# Reading a minibinder's interface with a clostridial dUTPase

Our starting design was an 80-residue minibinder, modelled with its second and third helices lying against a dUTPase from Clostridia.

The target sequence: MNLQNFFKVQDEANKLLVMDKTLNDYKLTARKLLSLHVKLSDLANETKCFRYWEEEDNSPSKDAIMTKYIDCLSHILTIGLDKNYSDLKEVDLNPNDDCLSDQFLNLFIDLNDIIISPSKDHYQTLFEDFMSLGISLGYSESIIDDKYHSKMHSFISSK

The starting binder: NVDDDSPDGKYYKKLAAELMEEAAKKIKSNDFITASLKKLLERLKKRTADGEDPEVMAKEYERLLIRIDYQIRMNKLKNQ

Co-folded model of the target and the binder:
Amino acid sequence: MNLQNFFKVQDEANKLLVMDKTLNDYKLTARKLLSLHVKLSDLANETKCFRYWEEEDNSPSKDAIMTKYIDCLSHILTIGLDKNYSDLKEVDLNPNDDCLSDQFLNLFIDLNDIIISPSKDHYQTLFEDFMSLGISLGYSESIIDDKYHSKMHSFISSK
Amino acid sequence: NVDDDSPDGKYYKKLAAELMEEAAKKIKSNDFITASLKKLLERLKKRTADGEDPEVMAKEYERLLIRIDYQIRMNKLKNQ
Repeated sequence: MNLQNFFKVQDEANKLLVMDKTLNDYKLTARKLLSLHVKLSDLANETKCFRYWEEEDNSPSKDAIMTKYIDCLSHILTIGLDKNYSDLKEVDLNPNDDCLSDQFLNLFIDLNDIIISPSKDHYQTLFEDFMSLGISLGYSESIIDDKYHSKMHSFISSK
Repeated sequence: NVDDDSPDGKYYKKLAAELMEEAAKKIKSNDFITASLKKLLERLKKRTADGEDPEVMAKEYERLLIRIDYQIRMNKLKNQ
């Protein structure tokens, strides 16, 4: 999966955000990392994969899961821009047969590795595991590409 | 950077090689290890071959082994 157009579009979108001017560079980076933690949790919440109990509720919304997946992708791309990892050209698309809850636990570990030991290699590992989650959710590369760019085009056009 | 020919450089170069070999053996013996960690090992091997600081590489292989050992432990729990 080629990443250069994703990084370009995310960079354009991020320049349109109204930033909190009171944040220094350290605080801004910490907020971006925390935001990705929150977005991964939102996605896990939409899948309901964390439930160890039975509950009668509405089935998970496929549209809501896709929306939260694309939100996570935007935050992952934002971390790459912030850390200067955006020269990463490609990531591999590898199936992961683990259940969703194990994949989410692994993704939180991947993110924490970036926090405590920042490297482009750890960023690439996070990105690849996130794409593996997308495959487990039933998404093709083309569907992810279309949904991401449609969302970003709407956002950029609204400014 | 640690000089590769110094006592510290020789120590870390040997340590990195031992940890790399351990990671490779564990990956070969455990087909459930994720593709992303297998590829991480290959990227670390390339950084080693490119002459990156052996102390940095030893730490990278140690972190990778912690991740591999986690997946091995979780796989054992799945099969209980």

The site was largely helical and rich in acidic side chains. Binder helix 2 ran from the target's loop residues D92 and N94 to the helix bearing D121, T125 and D129. Binder helix 3 reached across the target's H122, S117, D113, D110, I109 and N106 to D98 in a loop.

Every structure and every effect on binding that we will discuss came from computation, with no experiment behind it. Each mutant carried one substitution in the binder and was compared with the current lead, the best design up to that point.

## 1. L40Q

We began on helix 2, where L40 rested against the target's D121, and exchanged it for a polar glutamine. Predicted binding was essentially unchanged, and the starting design remained the lead.

Q40 leaned on the target's T125 instead. Nearby, binder R47 gained packing against D121, while K39, R43 and R63 each gave up a contact. These shifts may have balanced out, and the position evidently did not require a hydrophobic side chain.

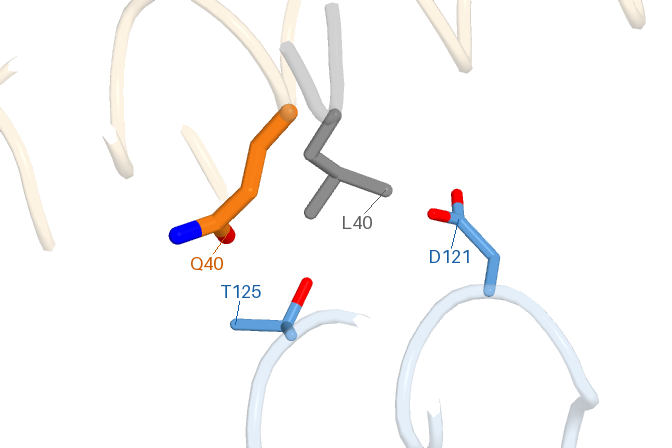
L40Q is shown with target D121 and T125, with the old side chain in gray, the new one in orange and target residues in blue, as in all the close-ups. The close-ups each come from a single predicted structure, whose polar contacts are dashed; the text follows the consensus of the predictions, so the two can differ.

## 2. R47Y

Farther along helix 2, R47 formed a salt bridge with the target's D121. With tyrosine in its place, predicted affinity was lower, so we kept the arginine.

Y47 still hydrogen-bonded to D121 and packed against it. Binder S36 gained packing on target T125, but binder R43 lost its hydrogen bond to T125 and its packing on D121. A neutral hydroxyl was probably an incomplete substitute for a positive charge.

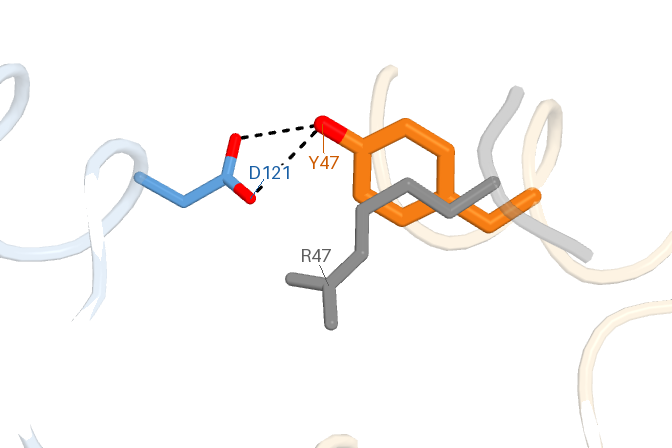
R47Y is shown beside target D121.

## 3. K78T

Near the end of helix 3, K78 made a salt bridge with D98 in a target loop. The threonine mutant came out behind in the prediction and was set aside.

T78 only grazed the target's D102. Short and uncharged, it presumably could neither reach nor complement the acidic groups there.

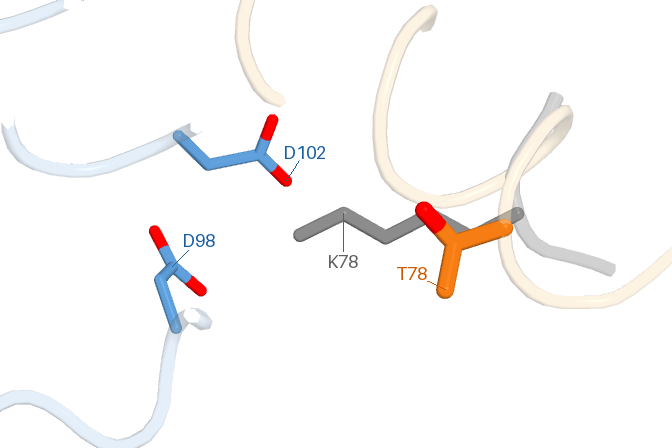
K78T is shown with target D98 and D102.

## 4. R67Y

In the middle of helix 3, R67 hydrogen-bonded to the target's N106, lay against I109, and formed salt bridges with D110 and D113. Changing it to tyrosine was predicted to be very harmful, and the lead stayed as it was.

The mutant could not be placed on the target with confidence, so we had no new contacts to interpret. The likely problem was that a rigid, neutral ring could not pair with the aspartates as arginine had.

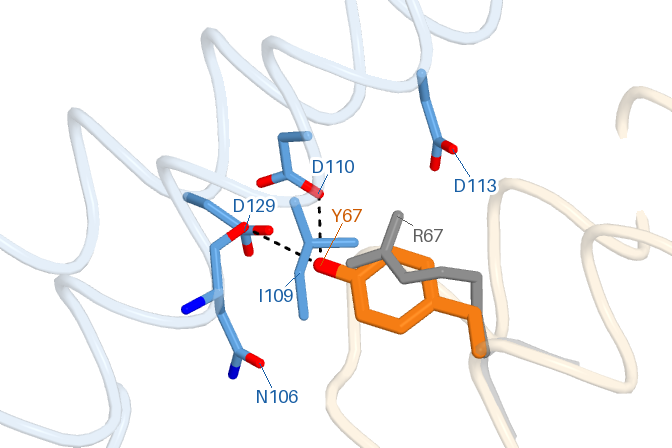
R67Y is shown with target N106, I109, D110, D113 and D129.

## 5. L44F

Back on helix 2, L44 only brushed the target's D121. When it became phenylalanine, predicted affinity decreased sharply, and we retained the leucine.

F44 made only glancing contact with target D121 and H122, which did not explain so large a loss. The ring may have disturbed the binder's own packing, though that was a guess.

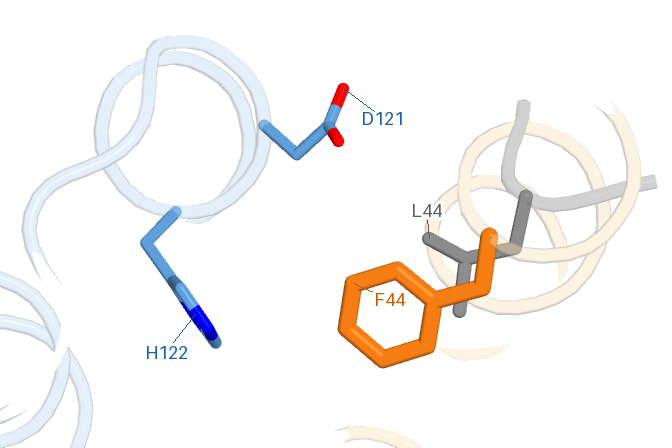
L44F is shown near target D121 and H122.

## 6. R67L

This substitution put leucine in place of R67, the helix 3 partner of the target's N106, I109, D110 and D113. Predicted binding was greatly reduced, and R67 stayed.

No reliable bound arrangement emerged. Leucine suits a helix and might in principle have covered the target's I109, but it had nothing to offer the surrounding polar groups.

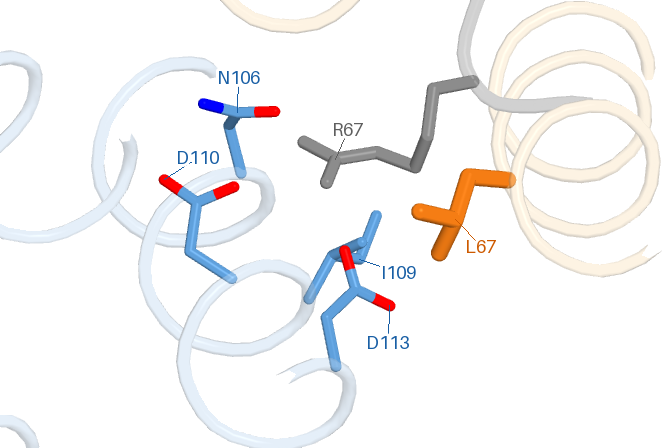
R67L is shown with target N106, I109, D110 and D113.

## 7. K39N

On helix 2, K39 packed against the target's D92, formed a salt bridge with it and hydrogen-bonded to N94. With asparagine there, predicted affinity was higher, and this mutant became the current lead.

N39 hydrogen-bonded to both D92 and E128 of the target. Why give up a positive charge on an acidic surface? An exposed salt bridge involving a flexible lysine can be worth little, and the compact amide may have fitted better between these carboxylates.

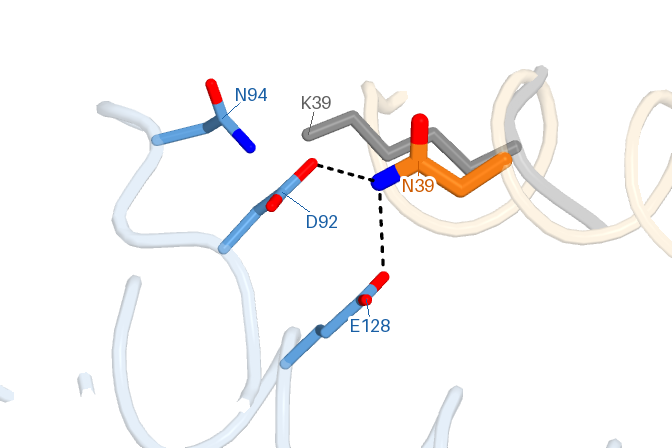
K39N is shown with target D92, N94 and E128.

## 8. R67T

With N39 now in place, threonine replaced R67 and its links to the target's N106, I109, D110 and D113. The mutant came out far behind in the prediction and was dropped.

T67 scarcely reached N106, I109 and D113, and the salt bridges were gone. Aromatic, aliphatic and small polar replacements had all fared badly, suggesting a need for arginine's combination of length and charge.

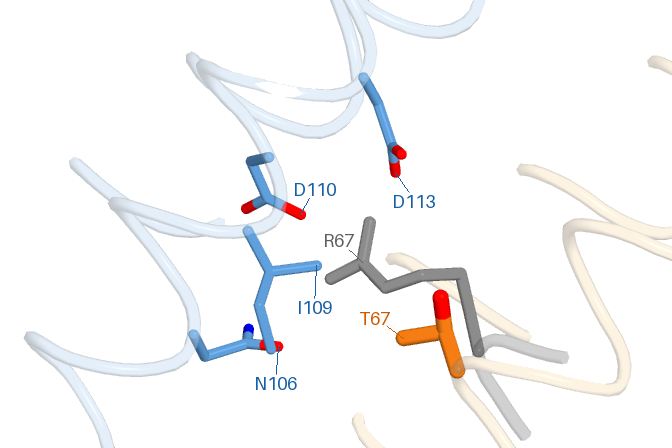
R67T is shown with target N106, I109, D110 and D113.

## 9. L40M

Here L40, lying against the target's D121, became methionine. The substitution was predicted to be harmless, though it offered no clear gain, and the lead kept its leucine.

M40 preserved the packing on D121 and extended it to target H122. Like glutamine, this flexible side chain seemed able to adapt to the space, but touching more of the target did not by itself improve the prediction.

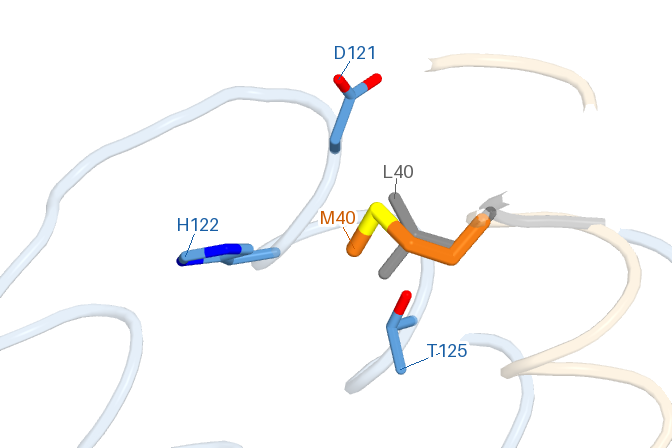
L40M is shown with target D121, H122 and T125.

## 10. T34L

In the binder loop just before helix 2, T34 sat at the fringe of the target's N96 and D129. Predicted affinity increased when it became leucine, so T34L joined K39N in the current lead.

L34 packed against N96. The larger nonpolar side chain probably closed a gap at the edge of the interface; even a polar residue such as asparagine offers a surface to pack against.

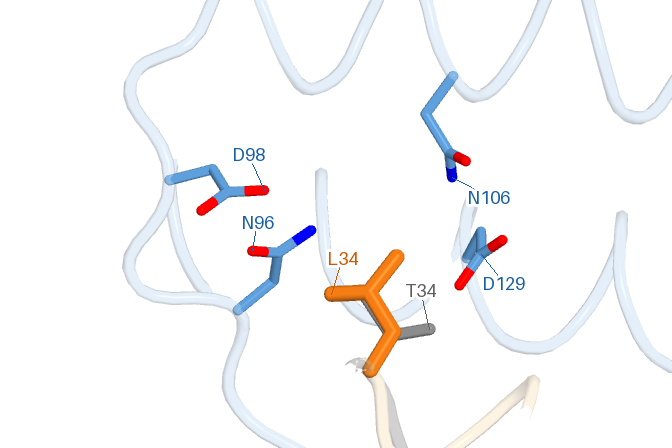
T34L is shown with target N96, D98, N106 and D129.

## 11. D31P

Binder D31, also in a loop, had no lasting contact with the target. Proline there left predicted binding about the same and was not carried forward.

P31 likewise stayed clear of the target. Neither removing the negative charge nor restricting the backbone appeared to matter much at this position.

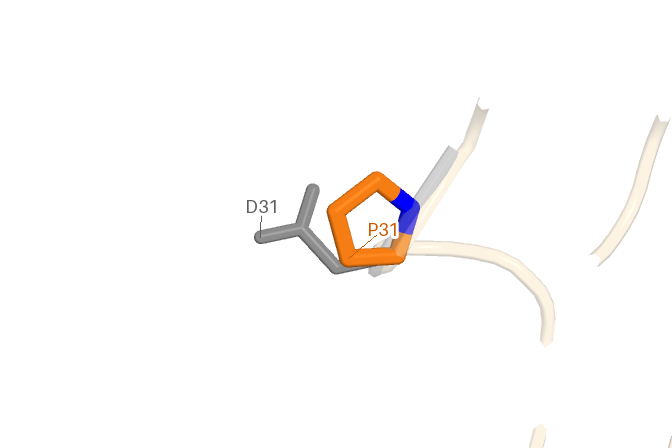
D31P is shown on its own, with no target residue near enough to be drawn.

## 12. A35P

At the start of helix 2, A35 nestled against the target's N94. Proline was predicted to be harmless here, with no real benefit, so the lead kept alanine.

P35 maintained the packing on N94. Proline usually disrupts the middle of a helix, but it often fits the first turn, which probably explained the tolerance.

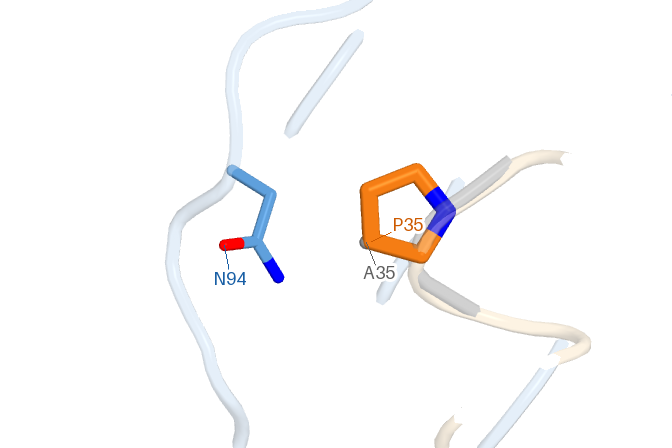
A35P is shown beside target N94.

## 13. L40I

Next, L40, still packed against the target's D121, was exchanged for its isomer, isoleucine. Predicted affinity was much lower, and the substitution was rejected.

I40 also packed on D121, so the contacts offered no explanation. Unlike leucine, methionine and glutamine, however, isoleucine branches at the beta carbon, and that bulk beside the backbone may have strained the helix or its fit.

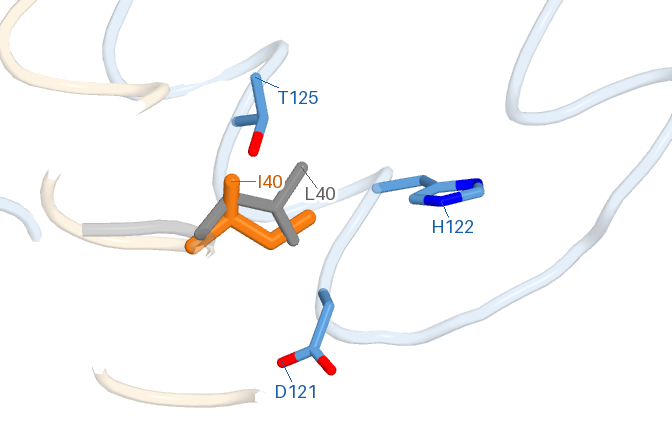
L40I is shown with target D121, H122 and T125.

## 14. N39K

In the current lead, N39 hydrogen-bonded to the target's D92 and E128. This mutant restored the original lysine while keeping L34. Predicted affinity decreased, and asparagine stayed.

K39 recovered its packing and salt bridge with D92 and its hydrogen bond to target N94. Meanwhile, binder R43 lost a salt bridge to E128 that it made in the lead. Part of asparagine's advantage may therefore have come from letting its neighbor engage that glutamate.

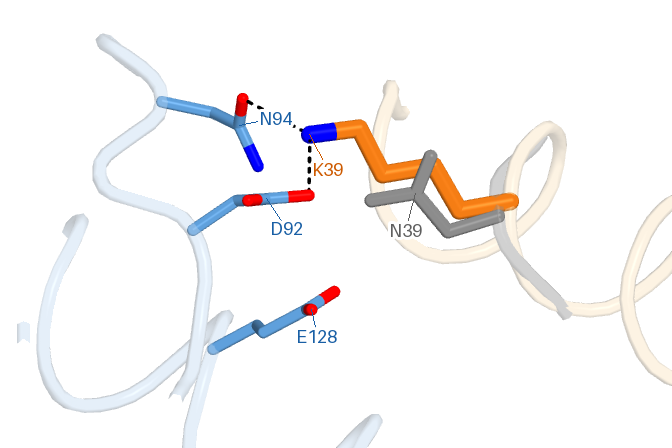
N39K is shown with target D92, N94 and E128.

## 15. R43Q

One helical turn beyond N39, R43 formed salt bridges with the target's D121 and E128, hydrogen-bonded to T125 and the D121 backbone, and packed against D121 and Q124. Substituting glutamine greatly reduced predicted binding, so the lead was retained.

Q43 merely skimmed D121 and Q124, and a new hydrogen bond from binder E60 to target S117 did not compensate. The shorter, neutral amide apparently could not sustain the arginine's network.

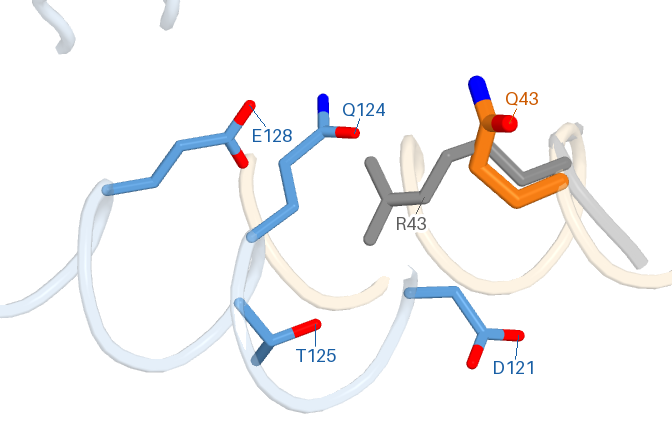
R43Q is shown with target D121, Q124, T125 and E128.

## 16. R47T

Threonine then took the place of R47, the helix 2 residue that paired with the target's D121 from farther along. This was predicted to be severely harmful, and R47 was kept.

The modelling found no dependable way to seat the mutant. Tyrosine had lost the charge but still reached D121, whereas threonine probably sacrificed both charge and reach.

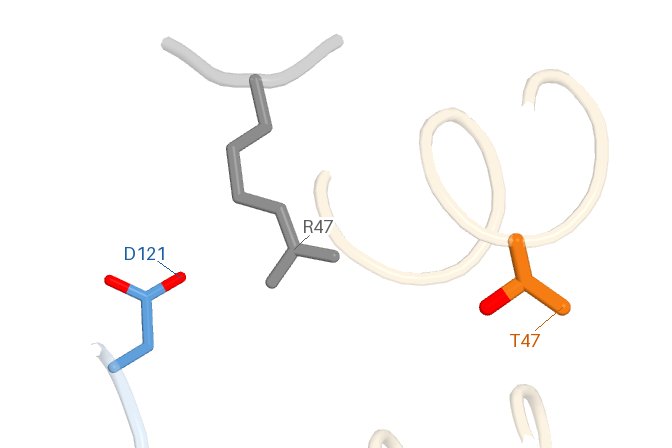
R47T is shown near target D121, with the mutant laid onto the earlier design's pose.

## 17. R43E

This substitution reversed the charge of R43, which engaged the target's D121, Q124, T125 and E128. The glutamate mutant came out far behind in the prediction, leaving the lead in place.

Its position on the target was too uncertain to yield contacts. A carboxylate would be expected to repel D121 and E128, although glutamine had shown that even a neutral replacement was costly.

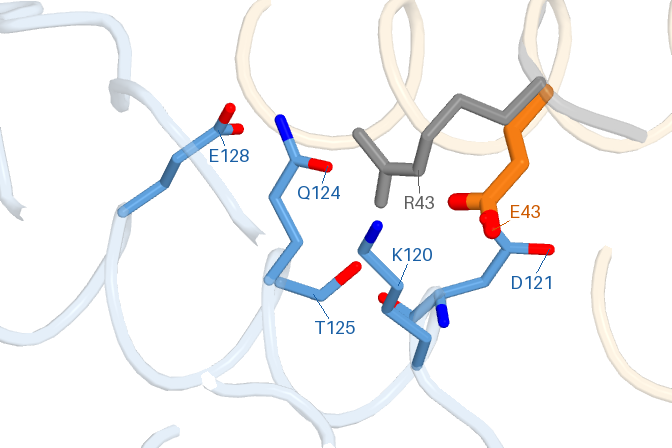
R43E is shown with target K120, D121, Q124, T125 and E128, with the mutant laid onto the earlier design's pose.

## 18. L34A

Binder loop residue L34, which packed against the target's N96, was trimmed to alanine. Predicted affinity was lower, and we kept the leucine.

A34 held no stable contact with the target. Together with the original threonine, this suggested that leucine helped by being large enough to reach N96.

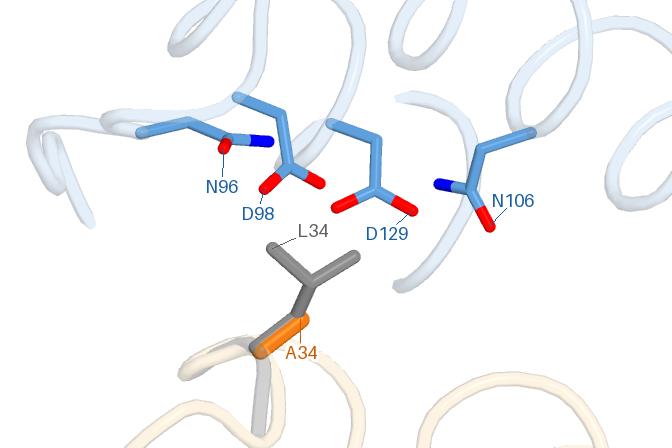
L34A is shown with target N96, D98, N106 and D129.

## The resulting design

The best design overall carried K39N and T34L. Its predicted affinity was much higher than that of the starting design, and its interface was modelled with confidence.

The final sequence: NVDDDSPDGKYYKKLAAELMEEAAKKIKSNDFILASLKNLLERLKKRTADGEDPEVMAKEYERLLIRIDYQIRMNKLKNQ

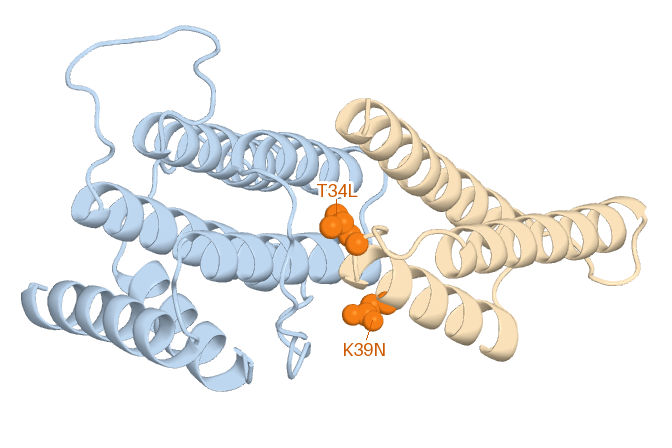
The whole final complex is shown with the target in pale blue, the binder in pale orange, and the side chains that differ from the start as orange spheres.

## What this target wants from a binder

The predictions favored long, positively charged side chains aimed at the target's acidic groups. Binder R43 engaged target D121 and E128, R47 supported it at D121, and R67 spanned D110 and D113 while lying on I109. Every replacement tried at these arginines lowered predicted affinity, usually by a large margin. Binder K78 also contributed, pairing with target D98 and D102 in the final model.

Positive charge was not preferred everywhere. At binder position 39, the predictions favored asparagine, hydrogen-bonded to target D92 and E128, and at position 34 a leucine that could reach target N96. Binder position 40 accepted leucine, methionine or glutamine, while positions 31 and 35 tolerated proline. Binder S36, E60, R63 and Y70 also touched the target, but their importance went untested.

Above all, the predictions argued against shortening, neutralizing or reversing the charged anchors, and against putting isoleucine at binder position 40 or phenylalanine at 44.